Interviewer: An exposed tryptophan stands out on the surface of this target, an HNH homing endonuclease, which is a DNA-cutting enzyme. The binder is a minibinder of 88 residues. Here are both chains as they stand at the start.

Target: MIEIWKDIPNFEGIYQISNTGKVKSIERIVVCSDGQLKPVKERLISFGDNGHGYKFCYLWKNNKSYRHYIHRLVADAFVNNPNPKNYTEINHINSITYDNNYINLEWCNRSLNMKAAYKAGHRDNHKKIKYSNKPIFKYGK

Starting binder: SAEERAALRKELLDLIRELLAEQGIEDSSLIEAFLAAVDSGDSSLSPDEKNLAAQYVADILFEIIESGKIPPDFIDDELERYIDFAEQ

Predicted complex (target, then binder):
């Protein structure tokens, strides 16, 4: 698989996301407190885990940090959303929440999927559907 | 207790410094200045310097969590403290 990198929206010139679920800080210049210009080398960013396998990182801009979940960064950049109005959640196709390769991600609507499963008489299976991509996981705290 | 948390903080700082030396991170003096500034509350570091240092510290803390040497909840608390300071 060829690894492809894209600028993360609102972080152009600072961070990029790969189709394989990596994030890098790109080479750039910052200003030190003494006015010196400091080159910053390109490097991969390490990820935290919210305790459920969902990988995240902190991205810095304008003296603010923002927690970003890797699966969302990858899906926004590399996964076609066939219904953006209704599909606002992301599913890990193999149910492995730390596998953020774009081929393992799909846009979905878990509420609609759960309603369909309930009507089809799959109530026990409905409770077993994992909410691995639920947006409520803004697990900053 | 406060004494136990102070001991954990010292152990955590020792581990951070060990990893900085081991990895040969070129910005280690900046990161050391950042760590000292968090405790004192005074810093002449620029916003870009604080953000850069905070990013490196977060990376190191995630590695320390994987080592199992420090309780993860304590590391999470310290990371929040570092982030809050960097955003001031």
């Amino acid at each position: 698989m060829i690894e492809i990198w894209k600028d993360i929206p609102n972080f152009e010139g600072i961070y990029q996301i790969s189709n394989t679920g990596k994030v890098k800080s790109i080479e750039r210049i910052v200003v030190c407190s003494d006015g010196q210009l400091k080159p910053v080398k390109e490097r991969l960013i390490s990820f935290g885990d919210n305790g459920h396998g969902y990988k995240f990182c902190y991205l810095w801009k304008n003296n603010k940090s923002y927690r970003h979940y890797i699966h969302r960064l990858v899906a926004d950049a590399f996964v076609n959303n066939p219904n953006p109005k209704n599909y606002t959640e992301i599913n890990h196709i193999n149910s492995i929440t730390y596998d953020n390769n774009y081929i393992n991600l799909e846009w979905c609507n878990r509420s609609l999927n759960m309603k369909a499963a309930y009507k089809a008489g799959h109530r026990d299976n409905h409770k077993k559907i994992k909410y691995s991509n639920k947006p409520i996981f803004k697990y900053g705290k | 207790s406060a004494e136990e948390r102070a001991a954990l903080r010292k152990e955590l700082l020792d581990l951070i410094r060990e990893l900085l030396a081991e990895q040969g991170i070129e910005d280690s003096s900046l990161i050391e200045a950042f760590l000292a500034a968090v405790d004192s509350g005074d810093s002449s570091l620029s916003p870009d310097e604080k953000n850069l240092a905070a990013q490196y510290v977060a990376d190191i803390l995630f590695e320390i969590i994987e080592s199992g040497k420090i309780p993860p909840d304590f590391i999470d608390d310290e990371l929040e403290r570092y982030i809050d300071f960097a955003e001031q």

What surrounds that tryptophan?

Designer: It is the target's Trp60, and binder helices 3 and 4 pack over it. Nearby are the target's aromatic Phe56 and Tyr58, its basic Lys38, Lys41 and Arg43, and a strand edge around Val31 to Ser33. Every structure here is a model, and whether an edit helps, hurts or leaves binding alone is likewise a computed judgment, not a measurement.

Interviewer: Start with L19I, on binder helix 1. What does it do to the interaction with the target?

Designer: It is predicted to tighten it, so L19I joins the baseline. Neither Leu19 nor Ile19 has a steady contact with the target, so the contacts don't explain the gain. An indirect effect through the binder's own packing is possible.

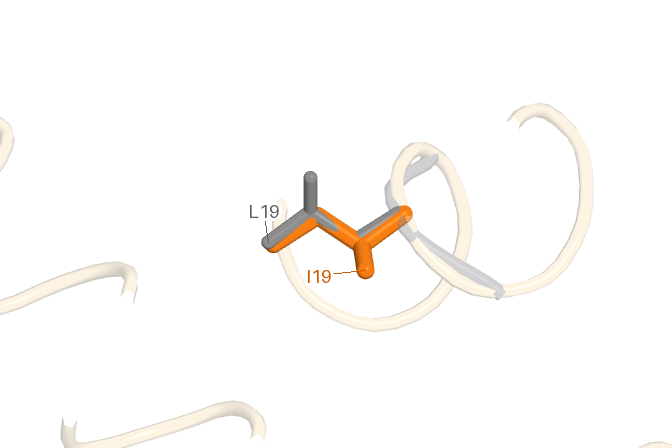
L19I, with the old side chain in gray and the new one in orange; target residues would be blue, but none is close enough to be drawn. Each close-up shows one of several predicted models, with close polar atoms joined by dashes; the text goes by what most predictions agree on, which may be fewer bonds.

Interviewer: Next is D59Q, on helix 3. In which direction does it push binding?

Designer: Sharply downward, by prediction, and the baseline stays as it is. Asp59 forms a salt bridge with the target's Arg43, hydrogen-bonds to the backbone of Ser46 and packs against that residue. The model gives no trustworthy placement for Gln59. The likely reason is charge: glutamine is polar but neutral, so it cannot replace the salt bridge.

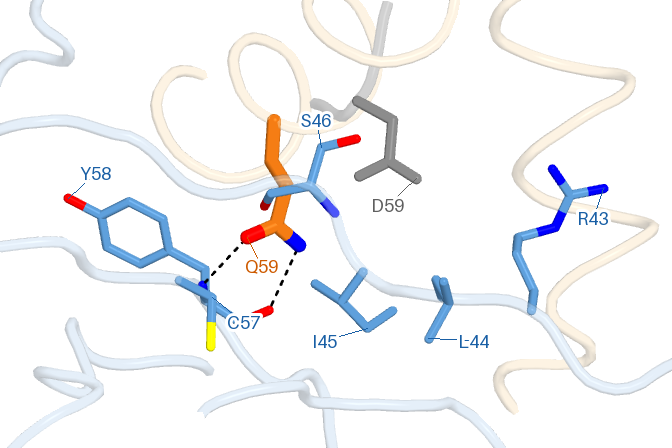
D59Q, with the target's Arg43, Leu44, Ile45, Ser46, Cys57 and Tyr58.

Interviewer: Now two edits together: S44I in a binder loop and N51Q on helix 3. Does binding to the target drop?

Designer: No, it is predicted to climb, and both edits enter the baseline. Residue 44 makes only marginal contact with the target's Ser33 before and after. Asn51 packs on Trp60; Gln51 still does, and adds a hydrogen bond to the backbone of Asn63. Glutamine's longer side chain may be what allows that reach, but the pose also shifts, and the two edits aren't separated.

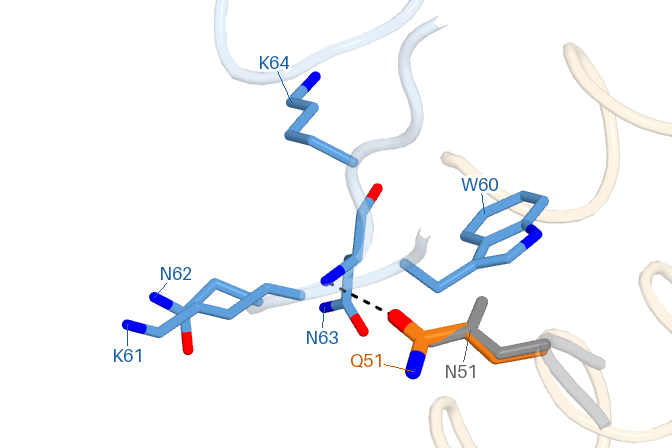
N51Q, with the target's Trp60, Lys61, Asn62, Asn63 and Lys64.

Interviewer: E49K on helix 3 comes with D84E on helix 4. A help, a hindrance, or neither?

Designer: A severe hindrance, according to the prediction; the baseline doesn't change. Glu49 packs on the target's Cys32 and Ser33 and hydrogen-bonds to Ser33. Lys49 keeps only the Cys32 packing, and finds a salt bridge with Asp34 and a hydrogen bond to Gln36. The pose shifts, and binder Ser46 loses its contacts with Val31, Cys32 and Ser33. Reversing the charge at 49 plausibly redirects that side chain. Residue 84 has no steady target contact either way, though the pair isn't split.

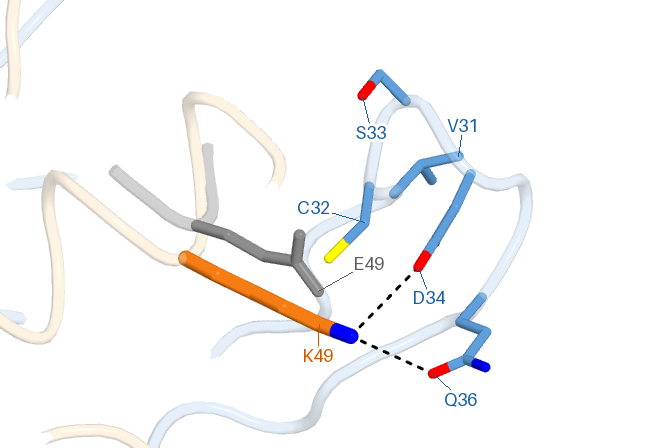
E49K, with the target's Val31, Cys32, Ser33, Asp34 and Gln36.

Interviewer: Say what P47E and F62E, both on helix 3, do to the interaction.

Designer: Together they are expected to loosen it greatly, so neither is kept. Pro47 packs on the target's Asn63. Phe62 packs on Ser46, Phe47, Gly48, Phe56 and Tyr58. The variant has no reliable pose, so its new contacts can't be read. Putting a charge where an aromatic ring meets other aromatics is a plausible cause, but this pair can't assign the loss.

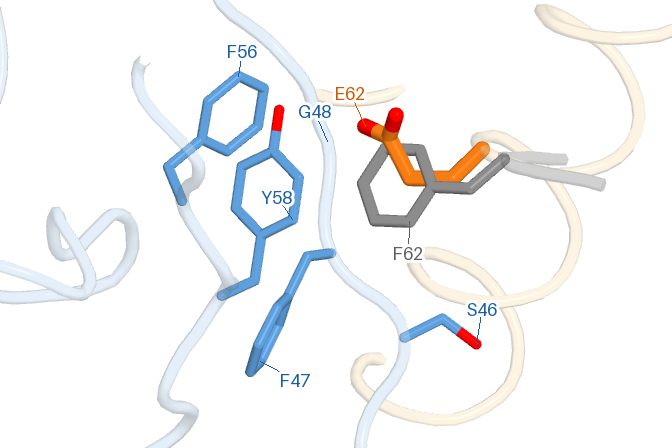
F62E, with the target's Ser46, Phe47, Gly48, Phe56 and Tyr58.

Interviewer: S46V, in a loop, is paired with E87T on helix 4. Which way does binding go?

Designer: Downward, the model predicts, and the baseline holds. Binder Ser46 hydrogen-bonds to the backbone of Val31; Val46 keeps the packing on Cys32 and Ser33 but loses that bond, as its side chain has no polar group. Glu87 hydrogen-bonds to the target's Ser65; Thr87 loses this, though its own backbone now bonds to Asn63. Either edit could carry the cost.

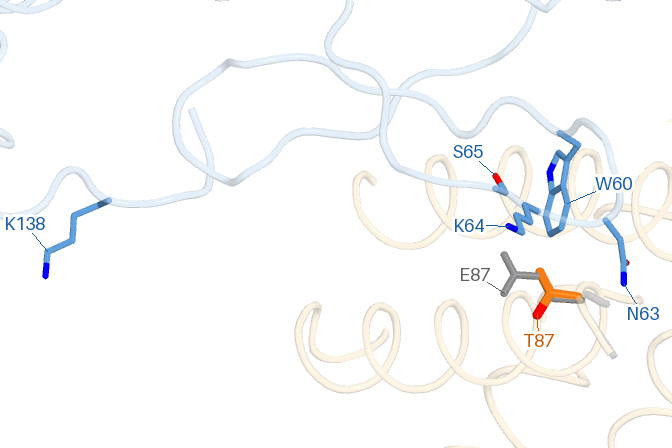
E87T, with the target's Trp60, Asn63, Lys64, Ser65 and Lys138.

Interviewer: Judge the variant with I44Y in the loop and L52M on helix 3: does binding drop?

Designer: Yes, it is predicted to drop, and the baseline remains. The edited positions hardly register the change: Tyr44 still only grazes Ser33, and Met52 packs on the target's Val40 as Leu52 does. Nearby, Pro47 loses its packing on Asn63, and Gln51 swaps a bond to that residue's backbone for one to its side chain. These contacts don't clearly explain the result.

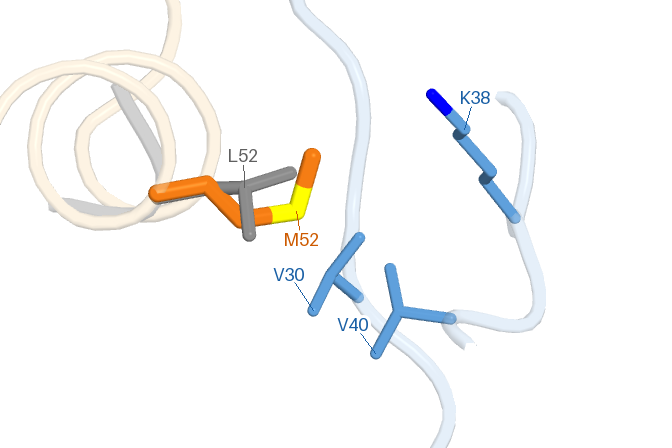
L52M, with the target's Val30, Lys38 and Val40.

Interviewer: What is your verdict on D48F with E49D, neighbors on helix 3?

Designer: A hindrance, and a large one by prediction, so both are dropped. Asp48 packs on Val30 and hydrogen-bonds to the backbone of Val31. Phe48 packs more widely, on Val30, Lys38 and Val40, but cannot make that bond. Asp49 trades Glu49's contacts with Cys32 and Ser33 for a salt bridge with Lys38. The pose shifts and binder Ser46 again comes away from the strand. More greasy contact apparently doesn't repay the lost polar ones, though the edits' shares are unknown.

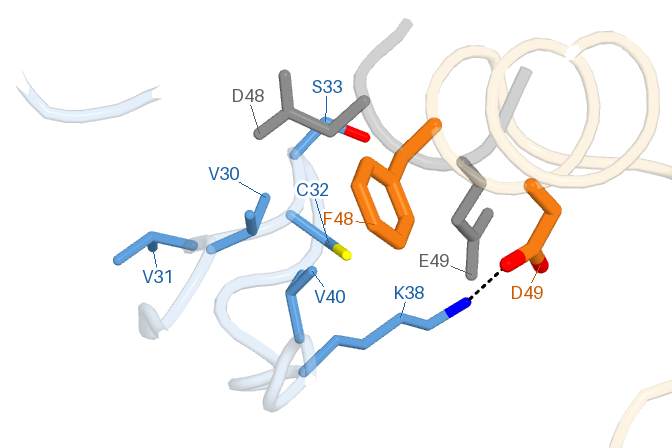
D48F and E49D, with the target's Val30, Val31, Cys32, Ser33, Lys38 and Val40.

Interviewer: Q51Y stands alone. What does it do to the interaction?

Designer: It loosens it badly in the prediction, and Gln51 stays. Locally Tyr51 looks richer: it packs on Trp60 and Asn63 and hydrogen-bonds to both the backbone and side chain of Asn63. Around it, though, Pro47 loses Asn63, Gln55 loses its bond to the backbone of Tyr58, and Glu87 loses its packing on Trp60. The bulkier ring probably disturbs its neighbors.

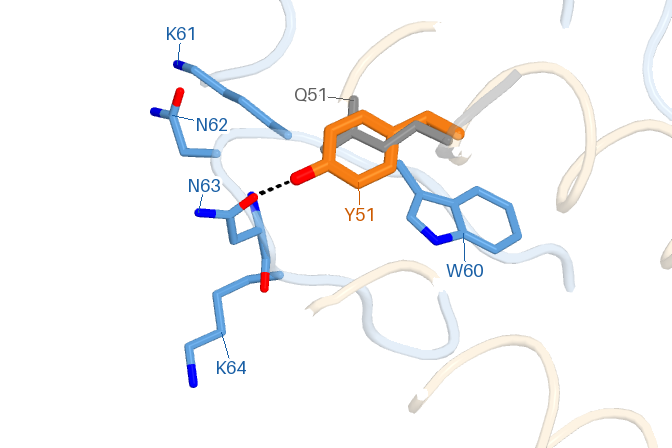
Q51Y, with the target's Trp60, Lys61, Asn62, Asn63 and Lys64.

Interviewer: In which direction does Y56R, also on helix 3, push binding?

Designer: Nowhere much; it is predicted to stay about level, and the baseline keeps Tyr56. Tyr56 packs on the target's Arg43, and so does Arg56, despite bringing like charge close. One would expect some repulsion, so perhaps the retained packing offsets it.

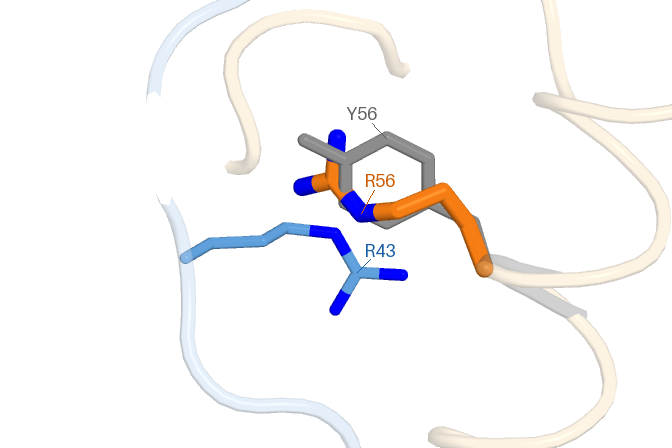
Y56R, with the target's Arg43.

Interviewer: I65E on helix 3 and I75V on helix 4 come as a pair. Does binding drop?

Designer: No, the computed binding improves, and both edits are carried forward. None of the side chains, old or new, has a steady target contact, so the interface offers no explanation, and the pair leaves the credit undivided.

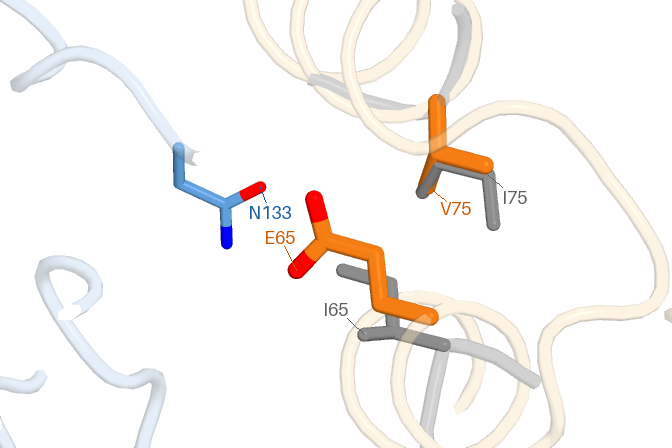
I65E and I75V, with the target's Asn133.

Interviewer: F62E returns, this time alone. Help, hindrance, or neither?

Designer: A strong hindrance, as modelled, and Phe62 stays. Glu62 keeps packing on Phe47 and Gly48 but loses Ser46, Phe56 and Tyr58. Asp59 also loses its bond to the backbone of the target's Ser46. A charged side chain is likely a poor substitute for a ring among aromatics. This variant shows that F62E is enough for a large predicted loss without P47E.

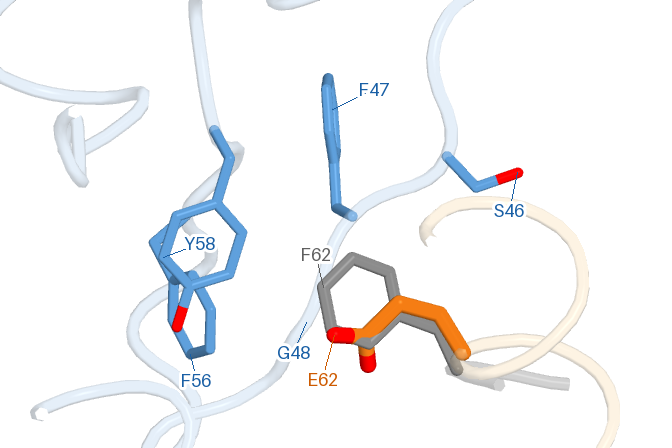
F62E on its own, with the target's Ser46, Phe47, Gly48, Phe56 and Tyr58.

Interviewer: Say what D59L and F62L do together.

Designer: They are predicted to weaken the interaction severely; the baseline is untouched. Asp59's salt bridge with Arg43 and Phe62's aromatic packing are both at stake, and no dependable pose shows what replaces them. Leucine is greasy but has neither charge nor ring, which fits the loss without dividing it.

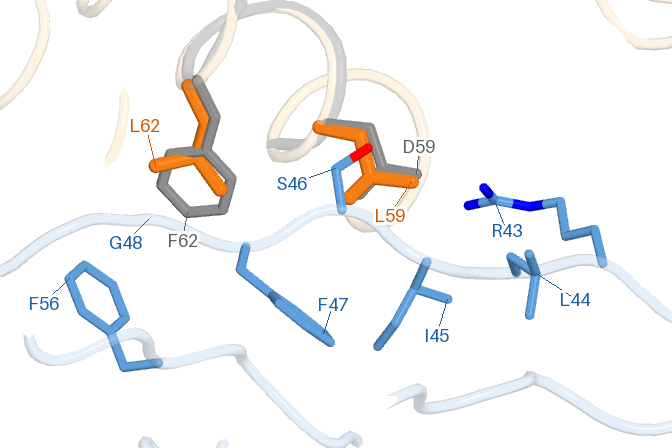
D59L and F62L laid onto the earlier design's pose, with the target's Arg43, Leu44, Ile45, Ser46, Phe47, Gly48 and Phe56.

Interviewer: D48K is joined by F62Y. Which way does binding move?

Designer: Far downward, by prediction, so neither is adopted. Asp48 starts with its bond to the backbone of Val31, and Phe62 with its aromatic pocket. The new pose is too uncertain to read. Lysine reverses the charge at 48 beside a target surface that already holds Lys38, a plausible penalty, but F62Y may contribute too.

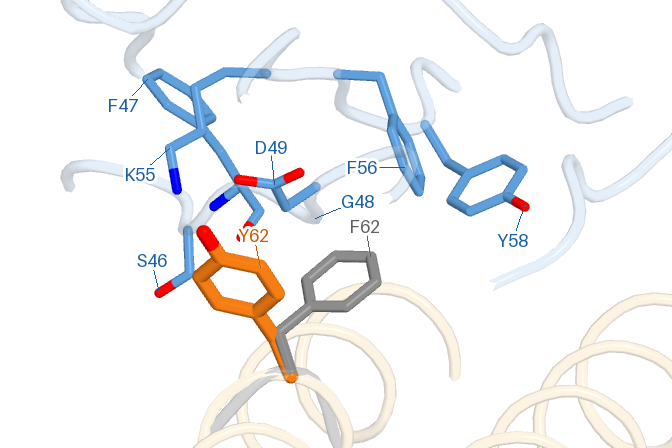
F62Y laid onto the earlier design's pose, with the target's Ser46, Phe47, Gly48, Asp49, Lys55, Phe56 and Tyr58.

Interviewer: Judge L45H, in the loop, with D59Y: does binding drop?

Designer: Yes, steeply, the prediction says, and the baseline stands. Leu45 only brushes Ser33, whereas Asp59 holds Arg43 and Ser46. Tyrosine lacks aspartate's negative charge, a likely problem at 59, but the pose is unreliable and L45H isn't tested separately.

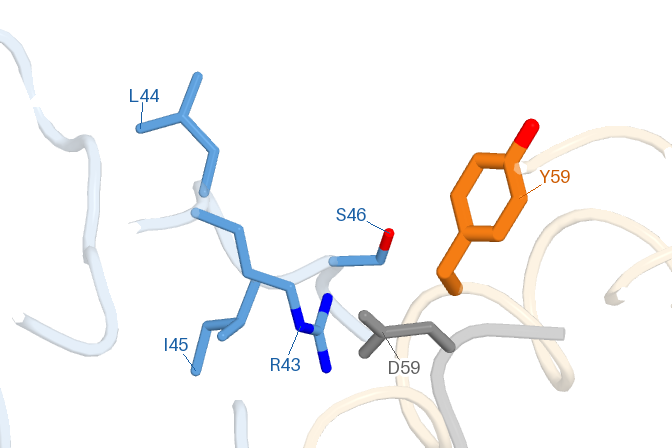
D59Y laid onto the earlier design's pose, with the target's Arg43, Leu44, Ile45 and Ser46.

Interviewer: And your verdict on Q55W with E65K, both on helix 3?

Designer: A marked hindrance in the prediction; both are left out. Gln55 hydrogen-bonds to the target's Tyr15 and to the backbone of Tyr58, and packs on Ile45. Tryptophan is much larger and may not fit there, but the model settles on no clear pose. Residue 65 has no steady contact beforehand, and its share is unknown.

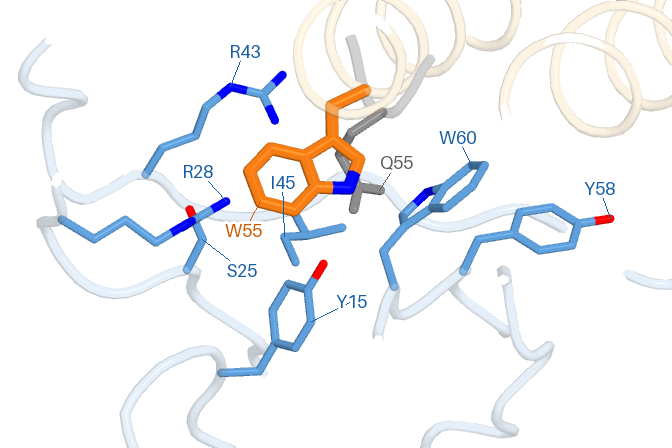
Q55W, with the target's Tyr15, Ser25, Arg28, Arg43, Ile45, Tyr58 and Trp60.

Interviewer: Finally, Q55H alone. What does it do to the interaction?

Designer: It is predicted to loosen it, so Gln55 stays. His55 keeps the bond to Tyr15 and packs on Tyr15, Ile45 and Trp60, but loses the bond to the backbone of Tyr58. Binder Glu26 also loses its salt bridge with Lys41. The added ring contact seems not to make up for the lost polar ones.

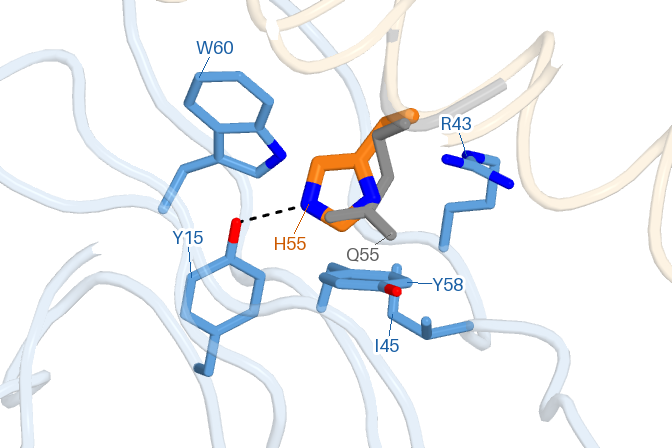
Q55H, with the target's Tyr15, Arg43, Ile45, Tyr58 and Trp60.

Interviewer: Which design comes out best overall?

Designer: The baseline carrying L19I, S44I, N51Q, I65E and I75V. It is predicted to bind far better than the start.

Final binder: SAEERAALRKELLDLIREILAEQGIEDSSLIEAFLAAVDSGDSILSPDEKQLAAQYVADILFEIEESGKIPPDFVDDELERYIDFAEQ

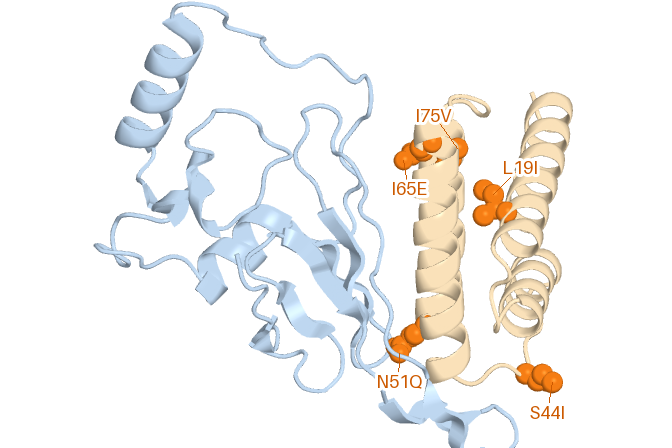
The whole final complex, target in pale blue and binder in pale orange, with the side chains that differ from the start as orange spheres.

Interviewer: So what does this target want from a binder?

Designer: The predictions favor acidic side chains facing its basic residues. Asp59 against Arg43 is the clearest case: neutral glutamine alone costs a lot, and the leucine and tyrosine variants also fail, though each has a partner edit. Asp27 and Glu26 face Lys38 and Lys41 but are never edited.

Position 62 favors phenylalanine among the target's Phe47, Phe56 and Tyr58. Glutamate alone fails there; leucine and tyrosine fail only in pairs, so their own cost is less certain.

Around Trp60 and Tyr58, the predictions favor glutamine at 51 and 55, polar and of moderate size. Tyrosine at 51 and histidine at 55 each lose ground alone, even while gaining contacts. Along the strand edge, Ser46, Asp48 and Glu49 supply hydrogen bonds that seem worth keeping, though every edit there is paired with another.

What to avoid, then, is removing the charge at 59, placing a charge at 62, or trading hydrogen bonds for bulk. Position 56 looks more forgiving, at least toward arginine. And positions without steady target contact still matter: L19I alone, and I65E with I75V, improve the prediction for reasons the interface doesn't show.